Side-chain swaps in a minibinder against an Actinomyces protein

The target was a putative DNA-binding transcriptional regulator from Actinomyces.

Target sequence: MRTVPPLGLTAASRILNAAMLRFAKEGFGAGLRAIAADAGVTAGLITHHFGSKEGLRQACDAEVLRLTVEVKTNSSALGGPVDLLSQMARTEQYVPATAYAMRALSDGGPLAKQLLDSFVADAVEYMAQAVDDGYISATTDEEARSRYLMYSGFGALLLFARYEASDPTDIEAVTHEFMERYGPVTAELYTQPLFTDTQAFAAYLQAASNSAPRKEDS

Starting binder: SEKKKKIVKFLKRLLEDIFILFVLYVLGESDGDIEDNFKKAQKAVKELKKDLKKLEKAILPDDD

Predicted structure:
Amino acid sequence: MRTVPPLGLTAASRILNAAMLRFAKEGFGAGLRAIAADAGVTAGLITHHFGSKEGLRQACDAEVLRLTVEVKTNSSALGGPVDLLSQMARTEQYVPATAYAMRALSDGGPLAKQLLDSFVADAVEYMAQAVDDGYISATTDEEARSRYLMYSGFGALLLFARYEASDPTDIEAVTHEFMERYGPVTAELYTQPLFTDTQAFAAYLQAASNSAPRKEDS
Amino acid sequence: SEKKKKIVKFLKRLLEDIFILFVLYVLGESDGDIEDNFKKAQKAVKELKKDLKKLEKAILPDDD
């Protein structure tokens, strides 16, 4: 088991790191005794500091969020989630939080939602830049557009993995097969009108745009 | 073609983000060893970047 001693931190911090690794490896059914042994403490000390296993899990969630902010704040070289993951996975002190975040994402709940929101927030920024650069059309609600793009892409990939992929556990094959099968039609959908009447929704879209706060005094 | 290059750069970023979210989700469900899962994630990212480079070549063959 790999742990990194926290800088100037207490037994509570050592317990937290051990918990993140155990929950990552075994899921949230991992026992407090095993966590205590990994941290070199008694299970009673865990209960003293965190109240319960659920309190410990909530503390793990909070630590991931804190470290994500710390990494983003301390690095101007990071591009997006791929680069952030690579940096955190290669840095021993972040390994417990990174592994825990991956398990938490798949299990759902508040941390999973916040991680998903982080992916969406990144997309909002580069979508907005693309609009400013003039190669993506402006929208009245960039958060909704960006979130929908992330959700639809992620959802399509999950459905593909479950129902169409040759081996849903082979993530390299799944991603390759998805790109080969659906790459061209995706390009078509985003570059060619799906409906032959390009004005079919003009009134609907105008009404949605007119509800924006910067509406002209007509 | 400058606009087309920017579109391709944007598309690569969007697809990378979607695919890494999928990779993290699938590996997060795994009971596998943490180091093995990190290696699988890194390998999946490398393969995705190769596929995205093939896509870029198909979109921008000689329009430099």

All structures and binding outcomes came from computed predictions of the interface, not from measurement.

Once K3R+I20L was introduced, the binder was predicted to be neither tighter nor weaker than the start, which remained the working design. Arginine kept the lysine's contact with target Y135 and its hydrogen bond to the target G134 backbone. Leucine still lay against target L85 and F119 and added P81, so both swaps largely preserved the existing chemistry.

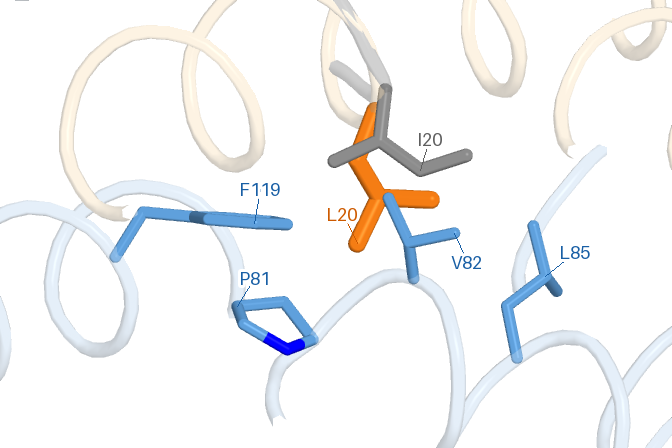
Binder swap I20L beside target P81, V82, L85 and F119, with the old side chain gray, the new one orange and target residues blue. These views use one predicted model apiece and draw its polar contacts as dashes; the text counts only contacts that most of the models share.

When introduced into the binder, Y25F had no appreciable effect on predicted binding. The ring in helix 1 met target L105, S106, F154 and L158 with or without its hydroxyl, suggesting that this group contributed little.

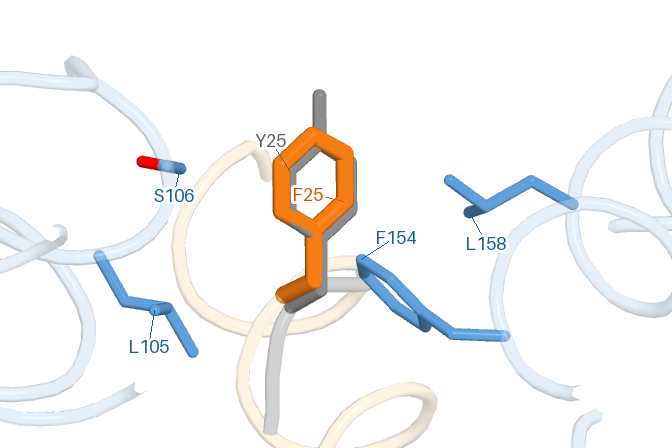
Binder swap Y25F with target L105, S106, F154 and L158.

The D31Y+I34W mutant underperformed the working design in modelled binding. In the binder's loop, tyrosine replaced a salt bridge to target R103 with simple contact, while tryptophan in helix 2 kept target A99 and traded K25 for V95. Binder D17 and I20 also lost some packing. The missing charge, the added bulk or both may have been responsible.

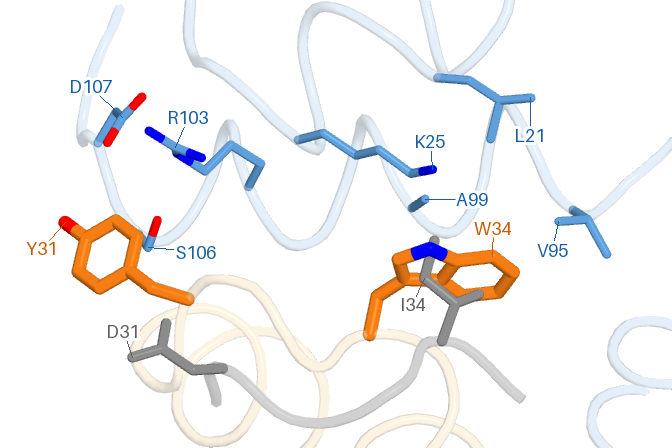
Binder swaps D31Y+I34W with target K25, V95, A99 and R103.

With E16M+L52Y in place, the binder was predicted to fall short of the working design. Methionine touched target V82 as glutamate had, and tyrosine lost the leucine's faint contact with target M179. Binder D17 came close to the like-charged target D122, a possible penalty, although binder R13 gained a salt bridge to that same residue.

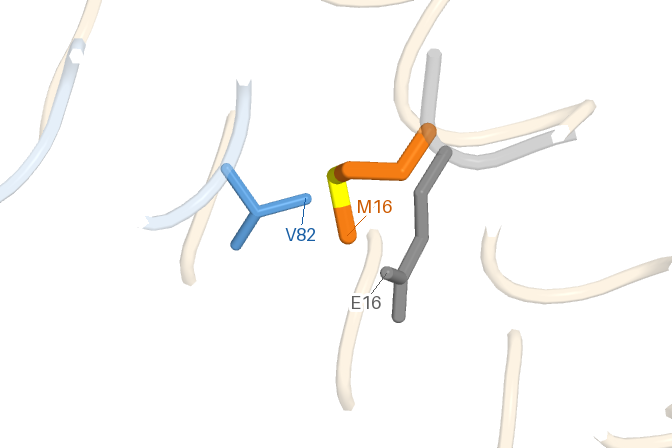
Binder swap E16M with target V82.

Our model estimated that L24V did not change binding. The smaller side chain in helix 1 retained target L85 and M102 and exchanged F119 for L105, apparently an even trade of hydrophobic contacts.

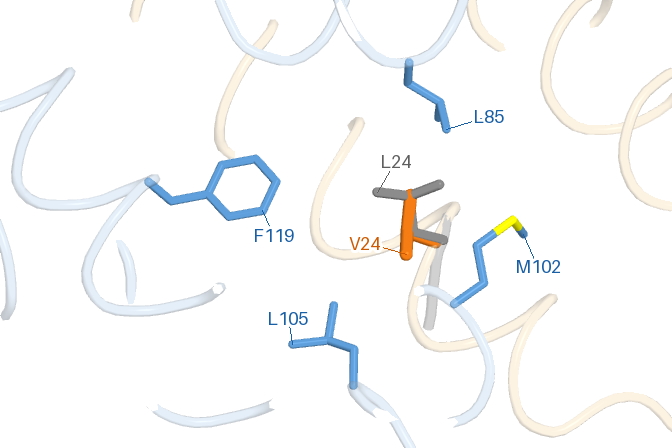
Binder swap L24V with target L85, M102, L105 and F119.

Introducing F19T left the binder's predicted affinity essentially unchanged. Phenylalanine in helix 1 had reached target L157, T175, F178 and M179, whereas threonine met only T175. Either the ring mattered less than its contacts implied, or gains elsewhere, including a salt bridge from binder K6 to target D133, offset its loss.

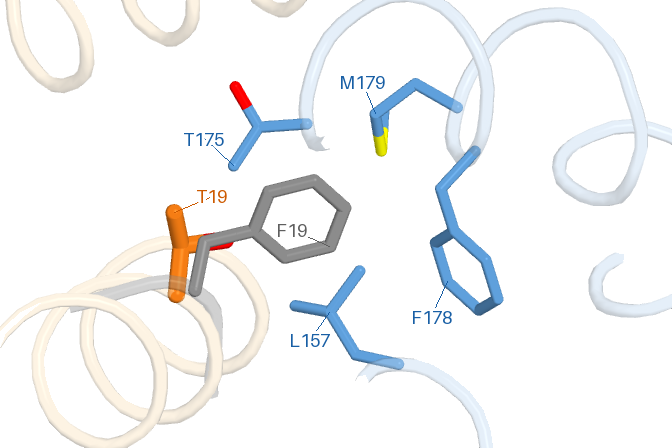
Binder swap F19T with target L157, T175, F178 and M179.

Once A44N+V45K was introduced into helix 2, the design became a weaker binder in the model. Asparagine added hydrogen bonds to target T175 and the E172 backbone, and lysine formed a salt bridge with target D83, while both kept the original contacts. These gains did not explain the decline. Stripping water from the new polar groups, or the packing lost by binder D17, L21 and K43, may have outweighed them.

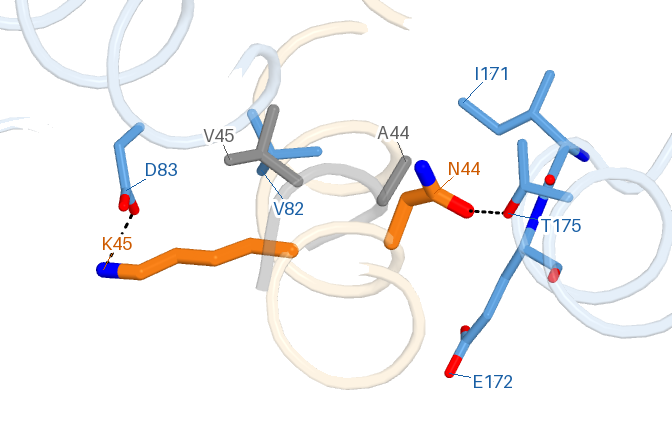
Binder swaps A44N+V45K with target V82, D83, I171, E172 and T175.

When introduced together, G28D+F38T severely impaired predicted binding. Binder G28 had made a backbone hydrogen bond to target S106, and binder F38 had nestled among target A89, V95, T98, A99 and M102. The mutant could not be placed reliably on the target, so its contacts were unknown. Threonine may have left that largely hydrophobic patch unfilled, or aspartate may have crowded a spot suited to glycine.

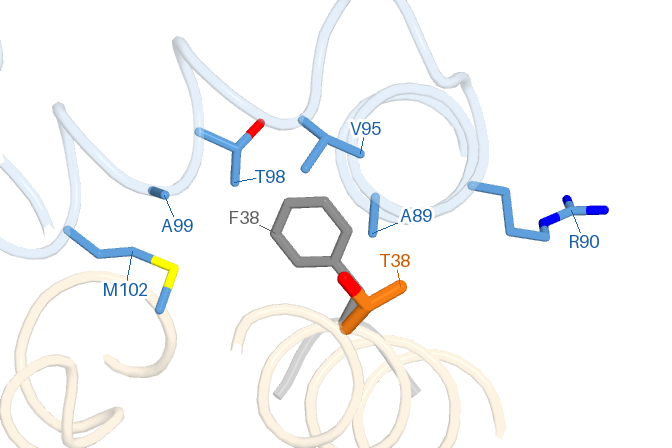
Binder swap F38T with target A89, V95, T98, A99 and M102.

The L14F+Q42E mutant outperformed the working design in computed binding. In helix 1, leucine had touched only target Y126, and phenylalanine extended to L149 and M150 as well. In helix 2, glutamine had merely grazed target R90, whereas the negatively charged glutamate formed a salt bridge with it. Wider hydrophobic coverage and charge pairing were both plausible contributors, and both swaps were carried forward.

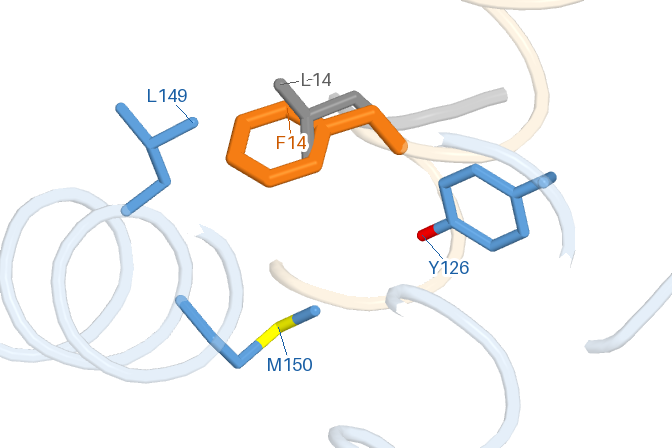
Binder swap L14F with target Y126, L149 and M150.

With E16S+E29D in place, the modelled binder appeared to match the new working design. Serine kept target V82 and added P81, while the shorter aspartate nearly lost touch with target S106. Neither glutamate seemed essential, and the swaps were not retained.

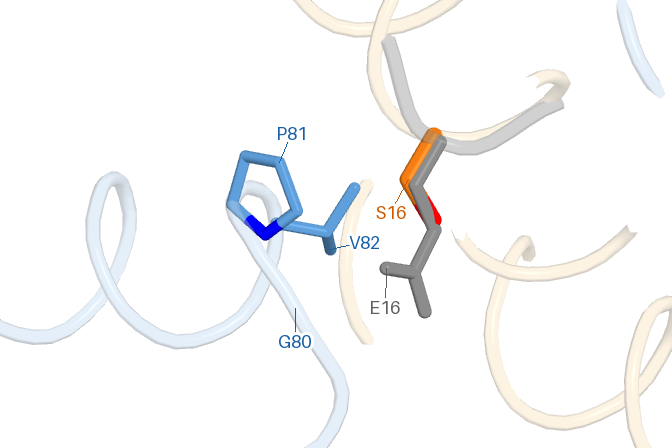
Binder swap E16S with target G80, P81 and V82.

Our model estimated that L48F boosted binding. Leucine in helix 2 had scarcely reached target V82 and M179, but phenylalanine rested against both, probably filling a hydrophobic gap. The gain came even though binder F14 lost target Y126 and binder F22 lost target F154. This swap joined the working design.

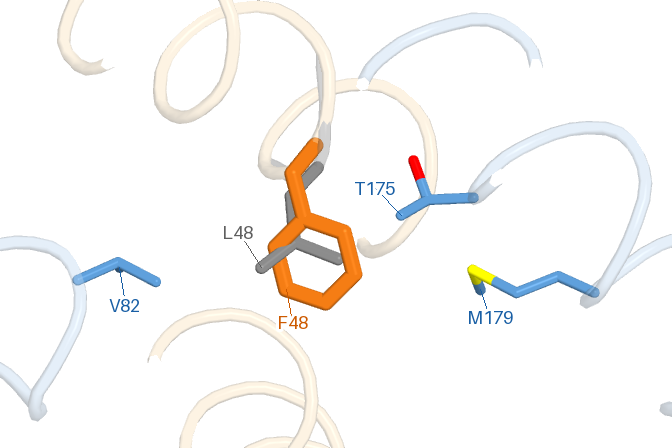
Binder swap L48F with target V82, T175 and M179.

Introducing P61K left the expected affinity about the same. Neither proline nor lysine at this loop position made lasting contact with the target, and proline was kept.

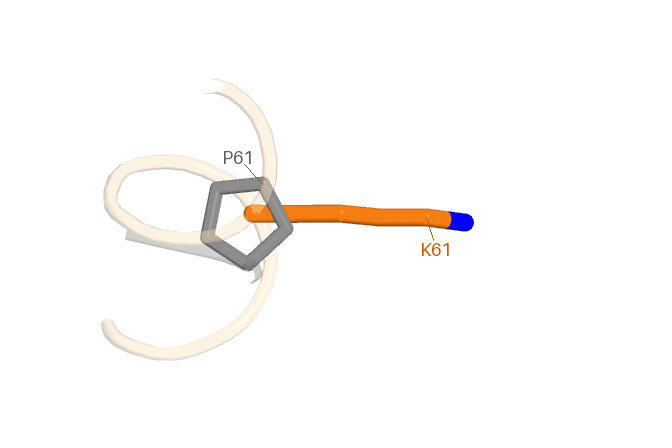
Binder swap P61K, with no target residue near enough to be drawn.

Once I20V+L24M was introduced into helix 1, the design became a tighter binder by prediction. Valine preserved the isoleucine's contacts with target P81, V82, L85 and F119. Methionine kept target M102 and exchanged L105 for A101, while binder Y25 picked up target L105. A smaller side chain near a flexible one may have fitted this hydrophobic surface better, but their effects were not separated. Both entered the working design.

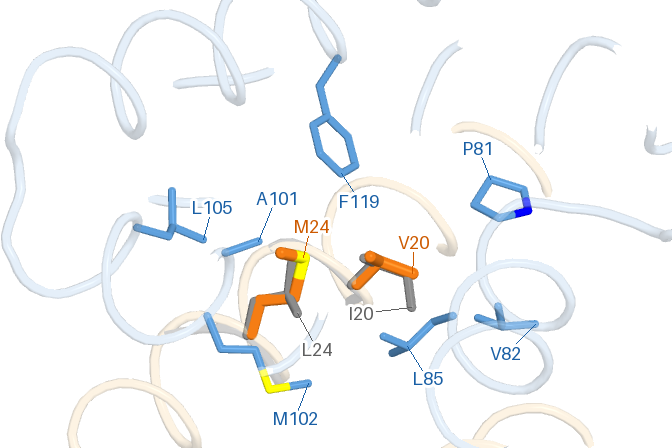
Binder swaps I20V+L24M with target P81, V82, L85, A101, M102, L105 and F119.

When introduced into helix 2, I34P+V45S had no clear effect on computed binding and was not adopted. Proline maintained the isoleucine's contact with target A99, whereas serine only brushed target V82, suggesting that the valine's packing there was dispensable.

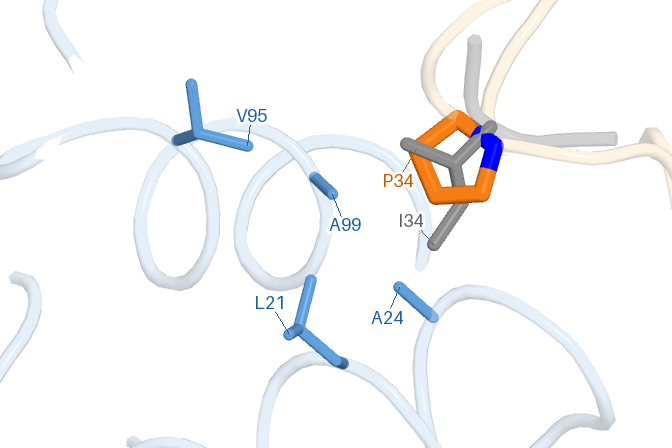
Binder swap I34P with target L21, A24, V95 and A99.

The K6L+V20E mutant's predicted binding fell below that of the working design. Leucine kept target Y135 but gave up the lysine's salt bridge to target D133. Glutamate lost target V82 and put a charge among the nonpolar target residues P81, L85 and F119. Burying that charge was a likely cost, though either swap could have contributed.

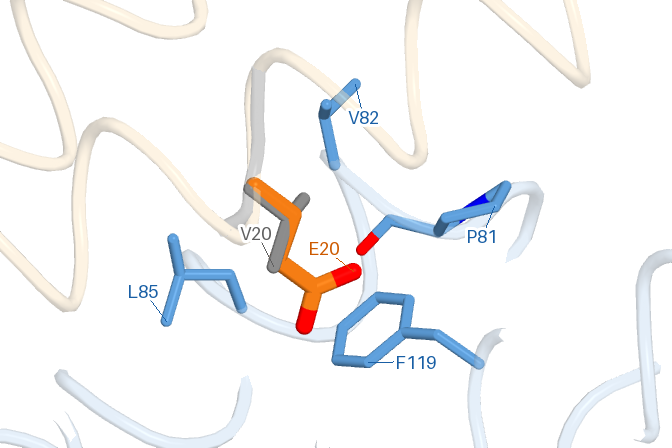
Binder swap V20E with target P81, V82, L85 and F119.

The best design overall carried L14F+I20V+L24M+Q42E+L48F. It was predicted to bind far better than the start, with a confidently modelled interface.

Final binder: SEKKKKIVKFLKRFLEDIFVLFVMYVLGESDGDIEDNFKKAEKAVKEFKKDLKKLEKAILPDDD

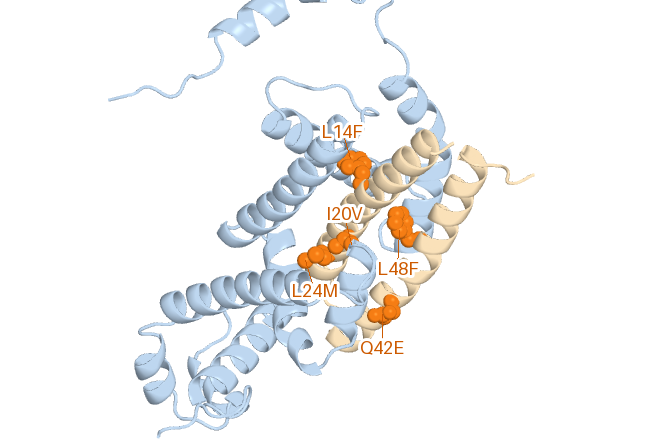
The final complex, with the target pale blue, the binder pale orange and side chains that differ from the start as orange spheres.

Taken together, the predictions favored a broad hydrophobic face on helix 1. Binder F10 lay against target Y126 and Y135, binder F14 against target L149 and M150, and binder L21, F22 and Y25 along target F154, L157 and L158. Nonpolar side chains suited binder positions 20 and 24, with valine and methionine the best pairing tried. On helix 2, the favored design set F38 against the patch around target M102 and F48 between target V82 and M179, the latter being the only gain traced to a single swap. Complementary charges accompanied this core, notably binder E42 with target R90 and binder K6 with target D133.

The predictions tolerated the swaps tried at binder positions 19, 25 and 61. They disfavored mutants that put a charge at binder position 20, traded binder D31 and I34 for aromatics, combined E16M with L52Y, placed larger polar residues at binder positions 44 and 45, or, above all, replaced binder G28 and F38. Each of these cautions rested on paired swaps.